Researcher: The target is a carrier domain-containing protein from Actinomycetota: MFNRKKVQRPQGPLTEQALRQWLVDYLVVHVEIPREDIDTAKTFEAYGLDSRVAVQVSGALEKVIERRLSPGLLYEYQSIDALTAHLTAELKL

The starting minibinder is: GREEADRGRAFMRSFAREIEDPEERELFLEFTEYSYQKKKAYLAAVEAGEEPSASNRMFAELFDEDVREYKRLRRRQRRRRGQ

Backbone model:
């Protein structure tokens, strides 16, 4: 069941911290993980994300950063920290 | 083998027609193709007697799991409609 609530896009410049906060908010709102259970070093697999949700996260990220991303992104960069570090480097943030 | 992977891909593409949101459907199809290509690369390596890459092995396993999961989901949906 897809959650239709929207997470607010980052205001101001896209920084690593802004992307990290956006991903935390996304997991809380759309995956319904309690905020106190979020650990940015924890793997997406450990949260129990299935492939449909993982692909939808990457699709939502494309809209935030306005770039095409690999469909397998969350399997290649497996935590919020790893993913935001990769995106910061790719986008030269 | 390859014939089973091709049948899985065909099933996933058929299942995608049941996804109402066009954006969600497009993402589903893109991942299906991505994982299918990884599965093909995995099978080619095995057939050549080579060690498959970790990435190809991982996505080949995800492809197979997705095919099984969405077949189960379609069966549940058809039972509910039949009531």
């Amino acid at each position: 069941m897809f959650n239709r609530k929207k997470v607010q896009r980052p205001q101001g410049p896209l920084t690593e911290q802004a992307l990290r906060q956006w991903l935390v908010d996304y997991l809380v709102v759309h995956v319904e993980i309690p905020r106190e259970d979020i650990d940015t070093a924890k793997t997406f697999e450990a949260y129990g994300l299935d492939s449909r949700v993982a692909v939808q996260v990457s699709g939502a990220l494309e809209k935030v950063i306005e770039r095409r991303l690999s469909p397998g992104l969350l399997y290649e960069y497996q935590s919020i920290d790893a993913l935001t570090a990769h995106l910061t480097a790719e986008l030269k943030l | 083998g390859r014939e089973e992977a091709d049948r899985g891909r065909a099933f996933m593409r058929s299942f995608a027609r049941e996804i109402e949101d066009p954006e969600e459907r497009e993402l589903f199809l893109e991942f299906t193709e991505y994982s299918y290509q990884k599965k093909k690369a995995y099978l080619a390596a095995v057939e050549a007697g080579e060690e498959p890459s970790a990435s190809n092995r991982m996505f080949a396993e995800l492809f197979d799991e997705d095919v099984r999961e969405y077949k189960r989901l379609r069966r549940r949906q058809r039972r509910r409609r039949g009531q």

Modeller: Every structure and effect on binding here comes from prediction, so each is a plausible estimate and none is a measurement.

Researcher: What does F31M/F59I do to the starting binder?

Modeller: It is predicted to be severely damaging. In the parent, Phe31 on helix 2 lies against the target's Ser51, Val55, Pro71 and Tyr75, while Phe59 on helix 3 meets target Gly72 and Tyr75. The variant has no reliable bound arrangement. Lost aromatic packing is a likely cause, but this pair cannot show which ring matters.

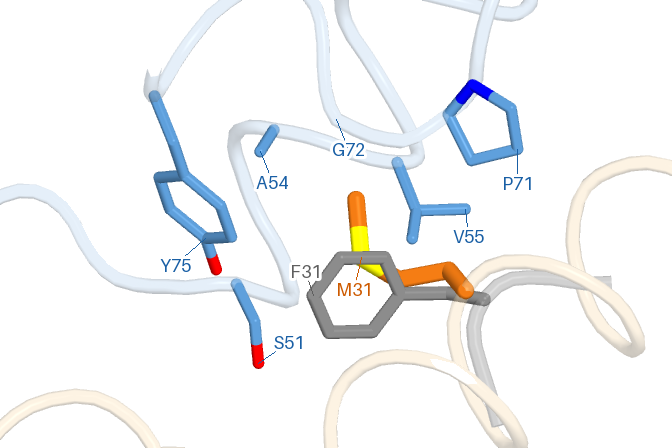
F31M near target Ser51, Val55, Pro71 and Tyr75, with the old side chain gray, the new one orange and target residues blue. Dashes in these pictures mark polar contacts in a single prediction; the text follows the consensus of the predictions, so the two can differ.

Researcher: What about F28L, on helix 2?

Modeller: This replacement is predicted to destabilize the complex. Binder Phe28 has no consistent contact with the target in the parent, yet with leucine the binder's placement becomes uncertain. The contacts don't explain this, though the ring might support the binder's own fold.

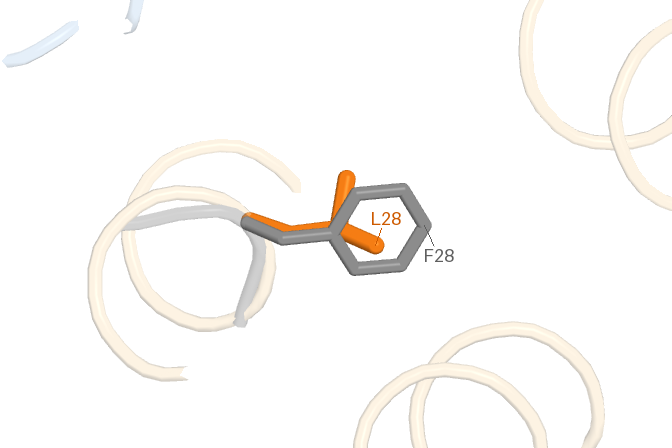
F28L, with no target residue near enough to draw.

Researcher: And E24L/F31K, on the same helix?

Modeller: The pair is predicted to be very damaging. The parent's Glu24 hydrogen-bonds to target Gln56, which a leucine side chain cannot do, and lysine brings a charge where Phe31 covered a largely nonpolar patch. Either could explain why no convincing complex emerges.

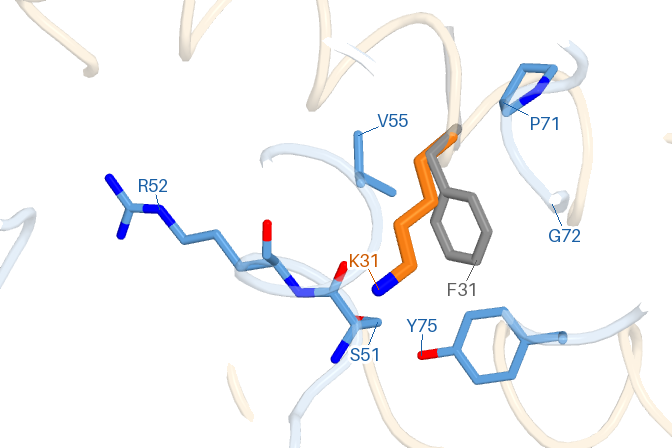
F31K, overlaid on the parent's pose, near target Ser51, Arg52, Val55, Pro71 and Tyr75.

Researcher: How does E23K/E30Q fare?

Modeller: It is predicted to destabilize the complex greatly. On binder helix 2, Glu23 forms a salt bridge with target Lys63, and Glu30 with target Arg68. The variant reverses one charge, neutralizes the other and cannot be placed reliably. These basic target residues probably favor acidic partners, although the two effects aren't separated.

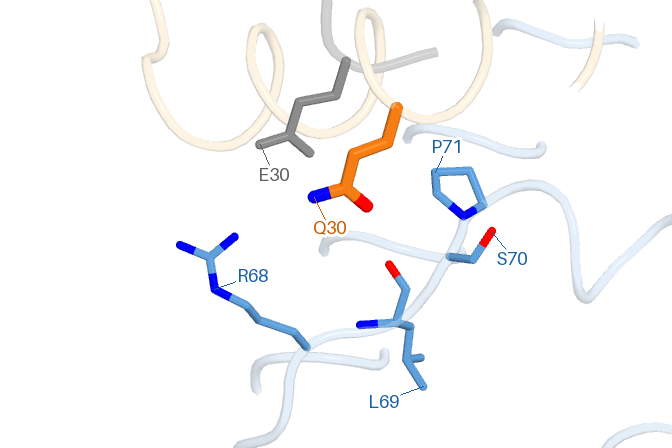
E30Q beside target Arg68, Leu69, Ser70 and Pro71.

Researcher: What happens with D66L, on helix 3?

Modeller: Leucine there is predicted to be highly damaging. Binder Asp66 hydrogen-bonds to target Ser51, whereas the variant has no dependable docking position. A hydrocarbon side chain would presumably leave the serine without its polar partner.

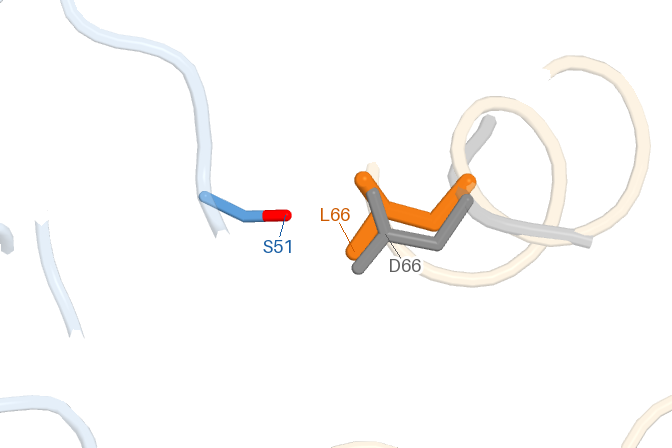
D66L, overlaid on the parent's pose, beside target Ser51.

Researcher: And next door, E65K?

Modeller: That is predicted to be advantageous, and the variant becomes the parent. Neither glutamate nor lysine at binder position 65 holds a steady contact. Elsewhere, binder Ile19 now meets target Arg52, Leu27 reaches target Gln56, and Phe59 reaches target Glu76. The charge reversal may suit acidic residues on this face of the target, but that is an inference.

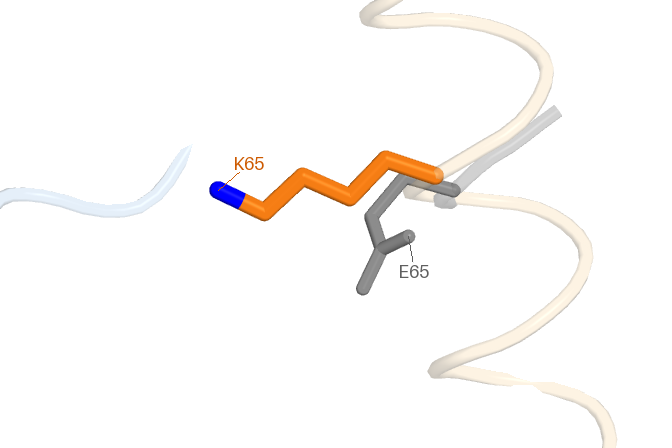
E65K, with no target residue within drawing range.

Researcher: What does F31Y do to this parent?

Modeller: It is predicted to destabilize the complex sharply. Binder Tyr31 touches the same target residues as phenylalanine did, Ser51, Val55, Pro71 and Tyr75, so the contacts offer no explanation. Perhaps the added hydroxyl is crowded, or is buried without a hydrogen-bond partner to replace water.

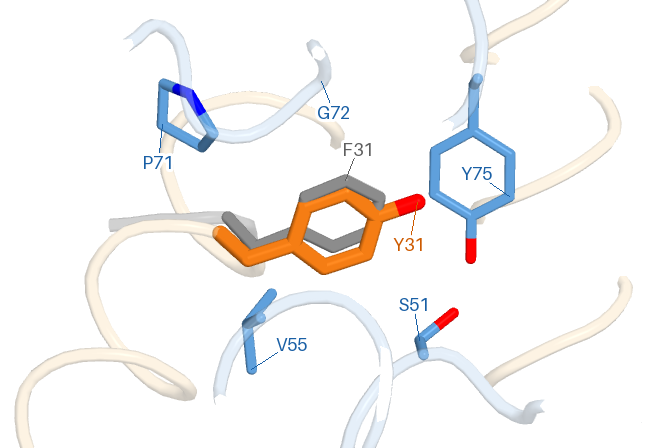
F31Y among target Ser51, Val55, Pro71, Gly72 and Tyr75.

Researcher: How about D66T?

Modeller: Threonine is predicted to be very damaging. The parent's hydrogen bond from Asp66 to target Ser51 gives way to an uncertain binding arrangement. Since leucine also fares badly, polarity alone seems insufficient, and aspartate's charge or geometry may be what counts.

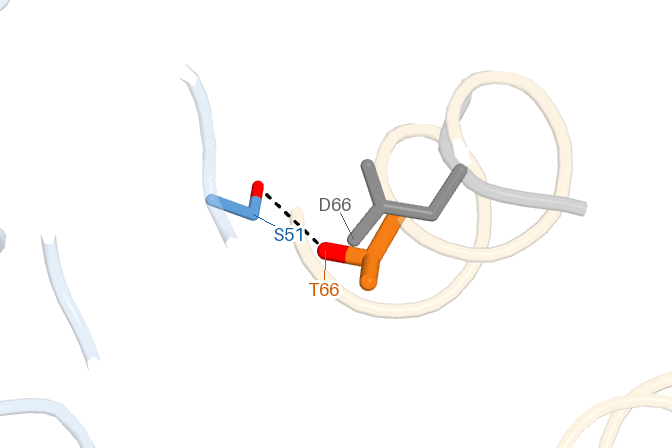
D66T next to target Ser51.

Researcher: What does F59I do on its own?

Modeller: It is predicted to be tolerated, with about no change, so the parent keeps Phe59. The ring touches target Gly72, Tyr75 and Glu76, while isoleucine retains only Tyr75. Binder Ile19 also loses target Arg52, and Glu30 its bridge to target Arg68. Nonpolar contact with Tyr75 may be enough here, which casts suspicion on F31M in the earlier pair.

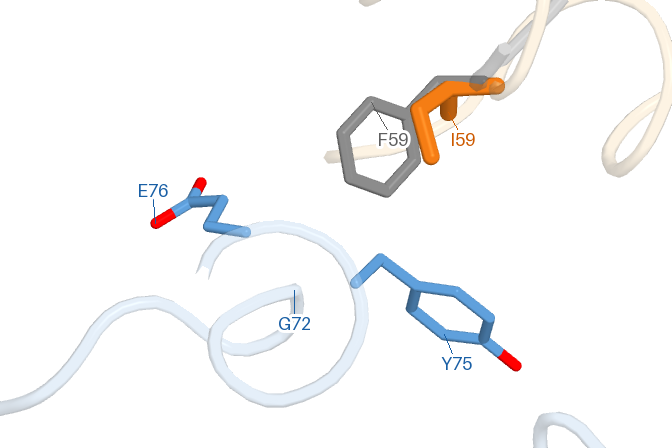
F59I beside target Gly72, Tyr75 and Glu76.

Researcher: And L27F, on helix 2?

Modeller: The replacement is predicted to be damaging. Binder Leu27 rests on target Val55, Gln56 and Gly59, whereas phenylalanine meets Val55, Ser58, Glu62 and Pro71. Target Arg52 trades binder Ile19 for Tyr70, and binder Phe59 loses target Glu76. The larger ring may shift the binder out of a fit that suits leucine.

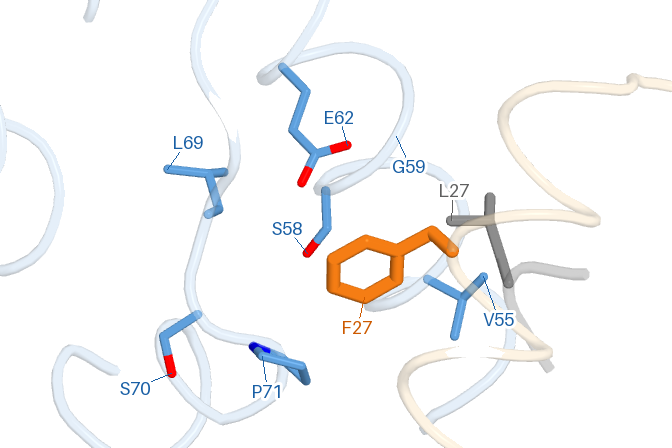
L27F near target Val55, Ser58, Gly59, Glu62 and Pro71.

Researcher: What comes of E24T?

Modeller: It is predicted to destabilize the complex severely. In this parent, Glu24 forms a salt bridge with target Arg52, and both hydrogen-bonds to and lies against target Gln56. With threonine, no trustworthy placement emerges. Being shorter and uncharged, it probably cannot serve both partners.

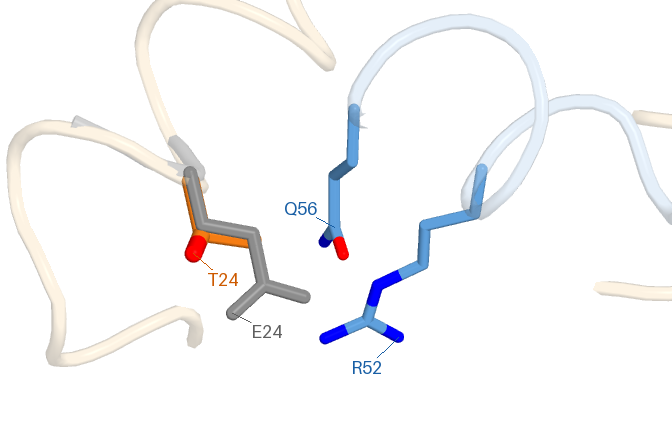
E24T, overlaid on the parent's pose, with target Arg52 and Gln56.

Researcher: And F31M by itself?

Modeller: Alone, it is predicted to be highly damaging. Binder Phe31 spans target Ser51, Val55, Pro71 and Tyr75, but methionine leaves the docking unresolved. This replacement could thus account for the result of F31M/F59I. Taken with tyrosine's result, it suggests the site prefers a flat, rigid ring with no polar tip.

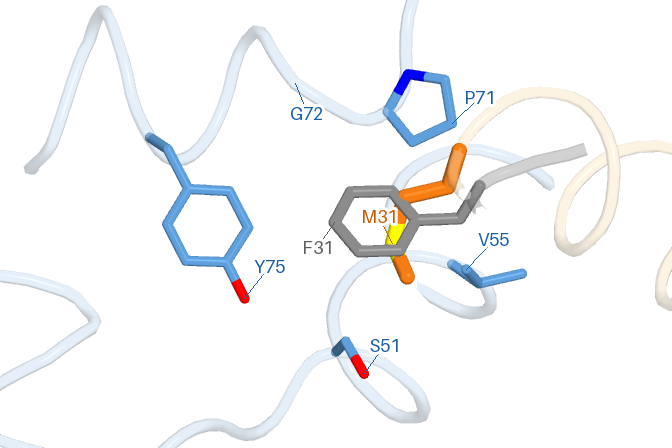
F31M among target Ser51, Val55, Pro71, Gly72 and Tyr75.

Researcher: How does L62V/K65R, on helix 3, compare?

Modeller: The pair is predicted to stabilize the complex, and both replacements are carried forward. Binder Val62 keeps leucine's contact with target Tyr75. Where Lys65 had no steady partner, Arg65 forms a salt bridge with target Glu45 and a hydrogen bond to Tyr75. Binder Tyr70 also gains hydrogen bonds to target Asp50 and the backbone of Arg52. Arginine's long reach and broad charged tip are a plausible cause, but valine may contribute too.

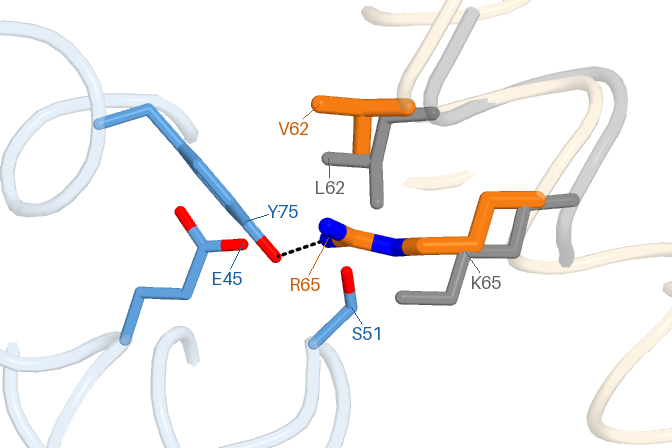
L62V/K65R with target Glu45, Ser51 and Tyr75.

Researcher: What about I19Y, in the loop before helix 2?

Modeller: Tyrosine is predicted to be damaging. Binder Ile19 sits against target Arg52, which Tyr19 only grazes. Binder Tyr70 gains packing on that arginine, but Glu24 loses its bridge to it and its packing on target Gln56, and Arg65 loses its bridge to target Glu45. The bulkier loop residue may disturb the arrangement around Arg52.

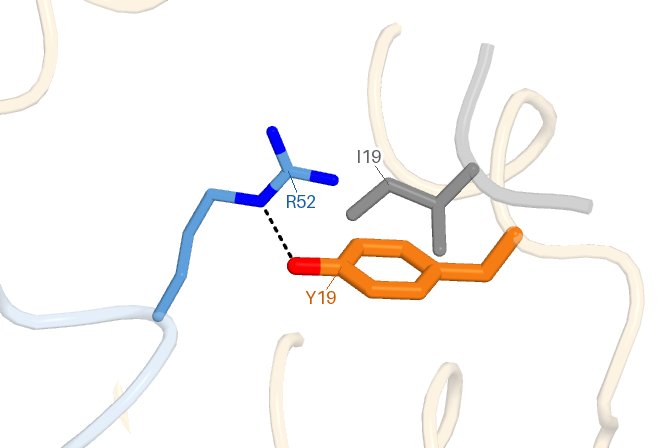
I19Y beside target Arg52.

Researcher: And E69N, on helix 3?

Modeller: This variant is predicted to be advantageous and takes over as the parent. Neither Glu69 nor Asn69 in the binder touches the target consistently, so direct contacts don't explain the gain. Removing a negative charge near target Asp50 might ease repulsion.

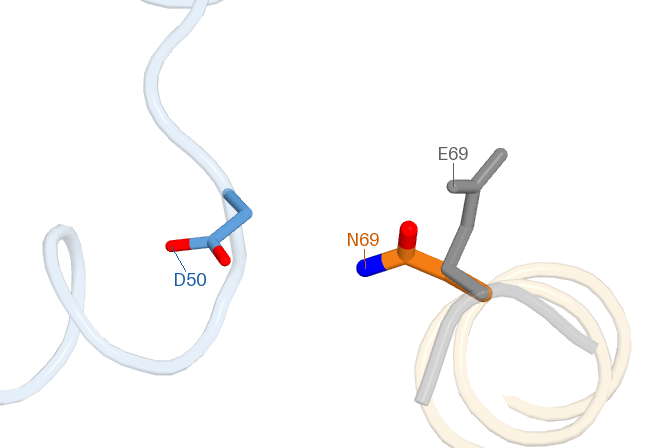
E69N near target Asp50.

Researcher: What does L27N/Y70K do?

Modeller: It is predicted to destabilize the complex greatly. Binder Leu27 covers target Val55 and Gly59, while Asn27 keeps only Val55. On helix 3, Lys70 forms a salt bridge with target Asp50, replacing tyrosine's packing and hydrogen bond there and its bond to the target's Arg52 backbone. Binder Phe31 also loses a contact with target Gly72. The new bridge apparently cannot offset these losses, though neither replacement can be blamed alone.

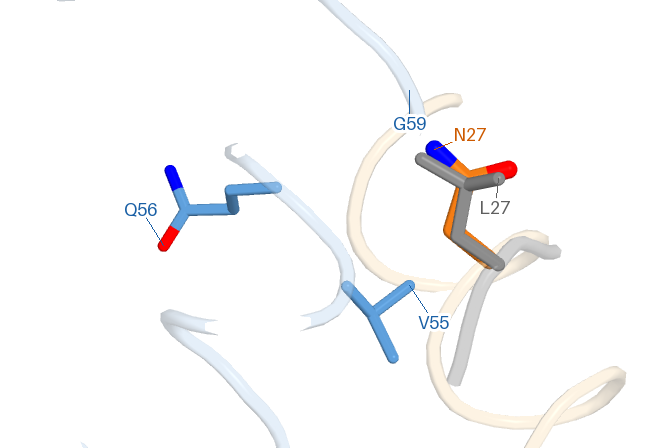
L27N beside target Val55, Gln56 and Gly59.

Researcher: How about Y34V/R65Y?

Modeller: Together they are predicted to be severely damaging. Tyr34, on binder helix 2, lies over target Pro71 and Gly72 and hydrogen-bonds to Glu76, whereas valine scarcely reaches Pro71. Binder Tyr65 finds no steady partner in place of arginine's bridge to target Glu45. Either loss could matter, despite new contacts from binder Tyr70 to target Ser51 and Arg52.

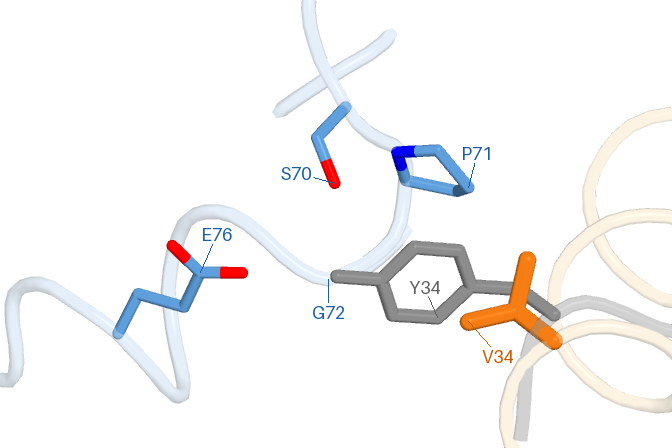
Y34V near target Ser70, Pro71, Gly72 and Glu76.

Researcher: And S14D, on helix 1?

Modeller: It is predicted to be tolerated, leaving things much the same, and is not kept. Neither serine nor aspartate at this binder position steadily contacts the target, which probably explains the indifference. Binder Met58 gains a contact with target Glu76 without evident benefit.

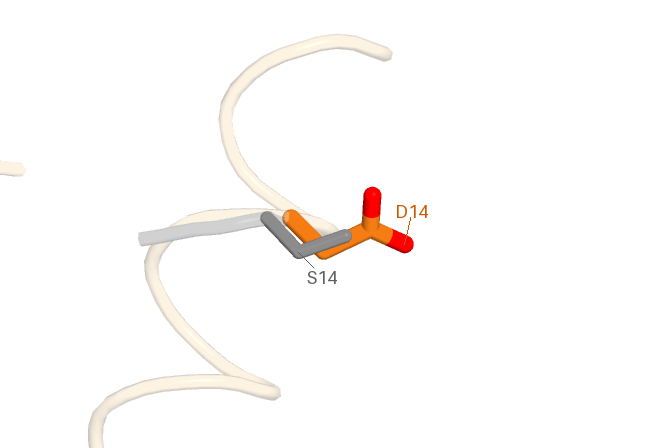
S14D, with no target residue close enough to show.

Researcher: Which design comes out best overall?

Modeller: The one carrying L62V/E65R/E69N relative to the start, with position 65 passing through lysine on the way. The combination is predicted to be strongly advantageous, and its interface is modelled with confidence: GREEADRGRAFMRSFAREIEDPEERELFLEFTEYSYQKKKAYLAAVEAGEEPSASNRMFAEVFDRDVRNYKRLRRRQRRRRGQ

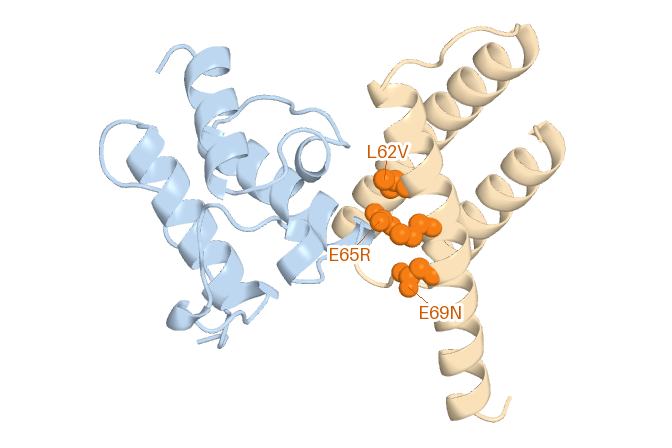
The final complex, with the target pale blue, the binder pale orange and the side chains changed by L62V/E65R/E69N as orange spheres.

Researcher: So what does this target want from a binder?

Modeller: The predictions favor a closely fitted nonpolar center. On binder helix 2, that means phenylalanine at 31 against target Val55, Pro71 and Tyr75, and leucine at 27 over target Val55 and Gly59. On helix 3, Met58, Phe59 and Val62 gather around target Tyr75, with some latitude in nonpolar shape at 59 and apparently 62. Binder Ile19 and Phe28 both rest against target Arg52 in the best design.

Around that center, they favor matched polar partners, most clearly binder Glu24 for target Arg52 and Gln56, and Asp66 for target Ser51. Paired replacements also support acids at 23 and 30 for target Lys63 and Arg68, arginine at 65 for target Glu45, and tyrosines at 34 and 70 for target Glu76 and Asp50.

They disfavor glutamate at binder positions 65 and 69, aromatic bulk at 19 and 27, leucine at 28, and giving up the acids at 24 or 66. At 31, even substitutes as similar as tyrosine and methionine are predicted to be very damaging.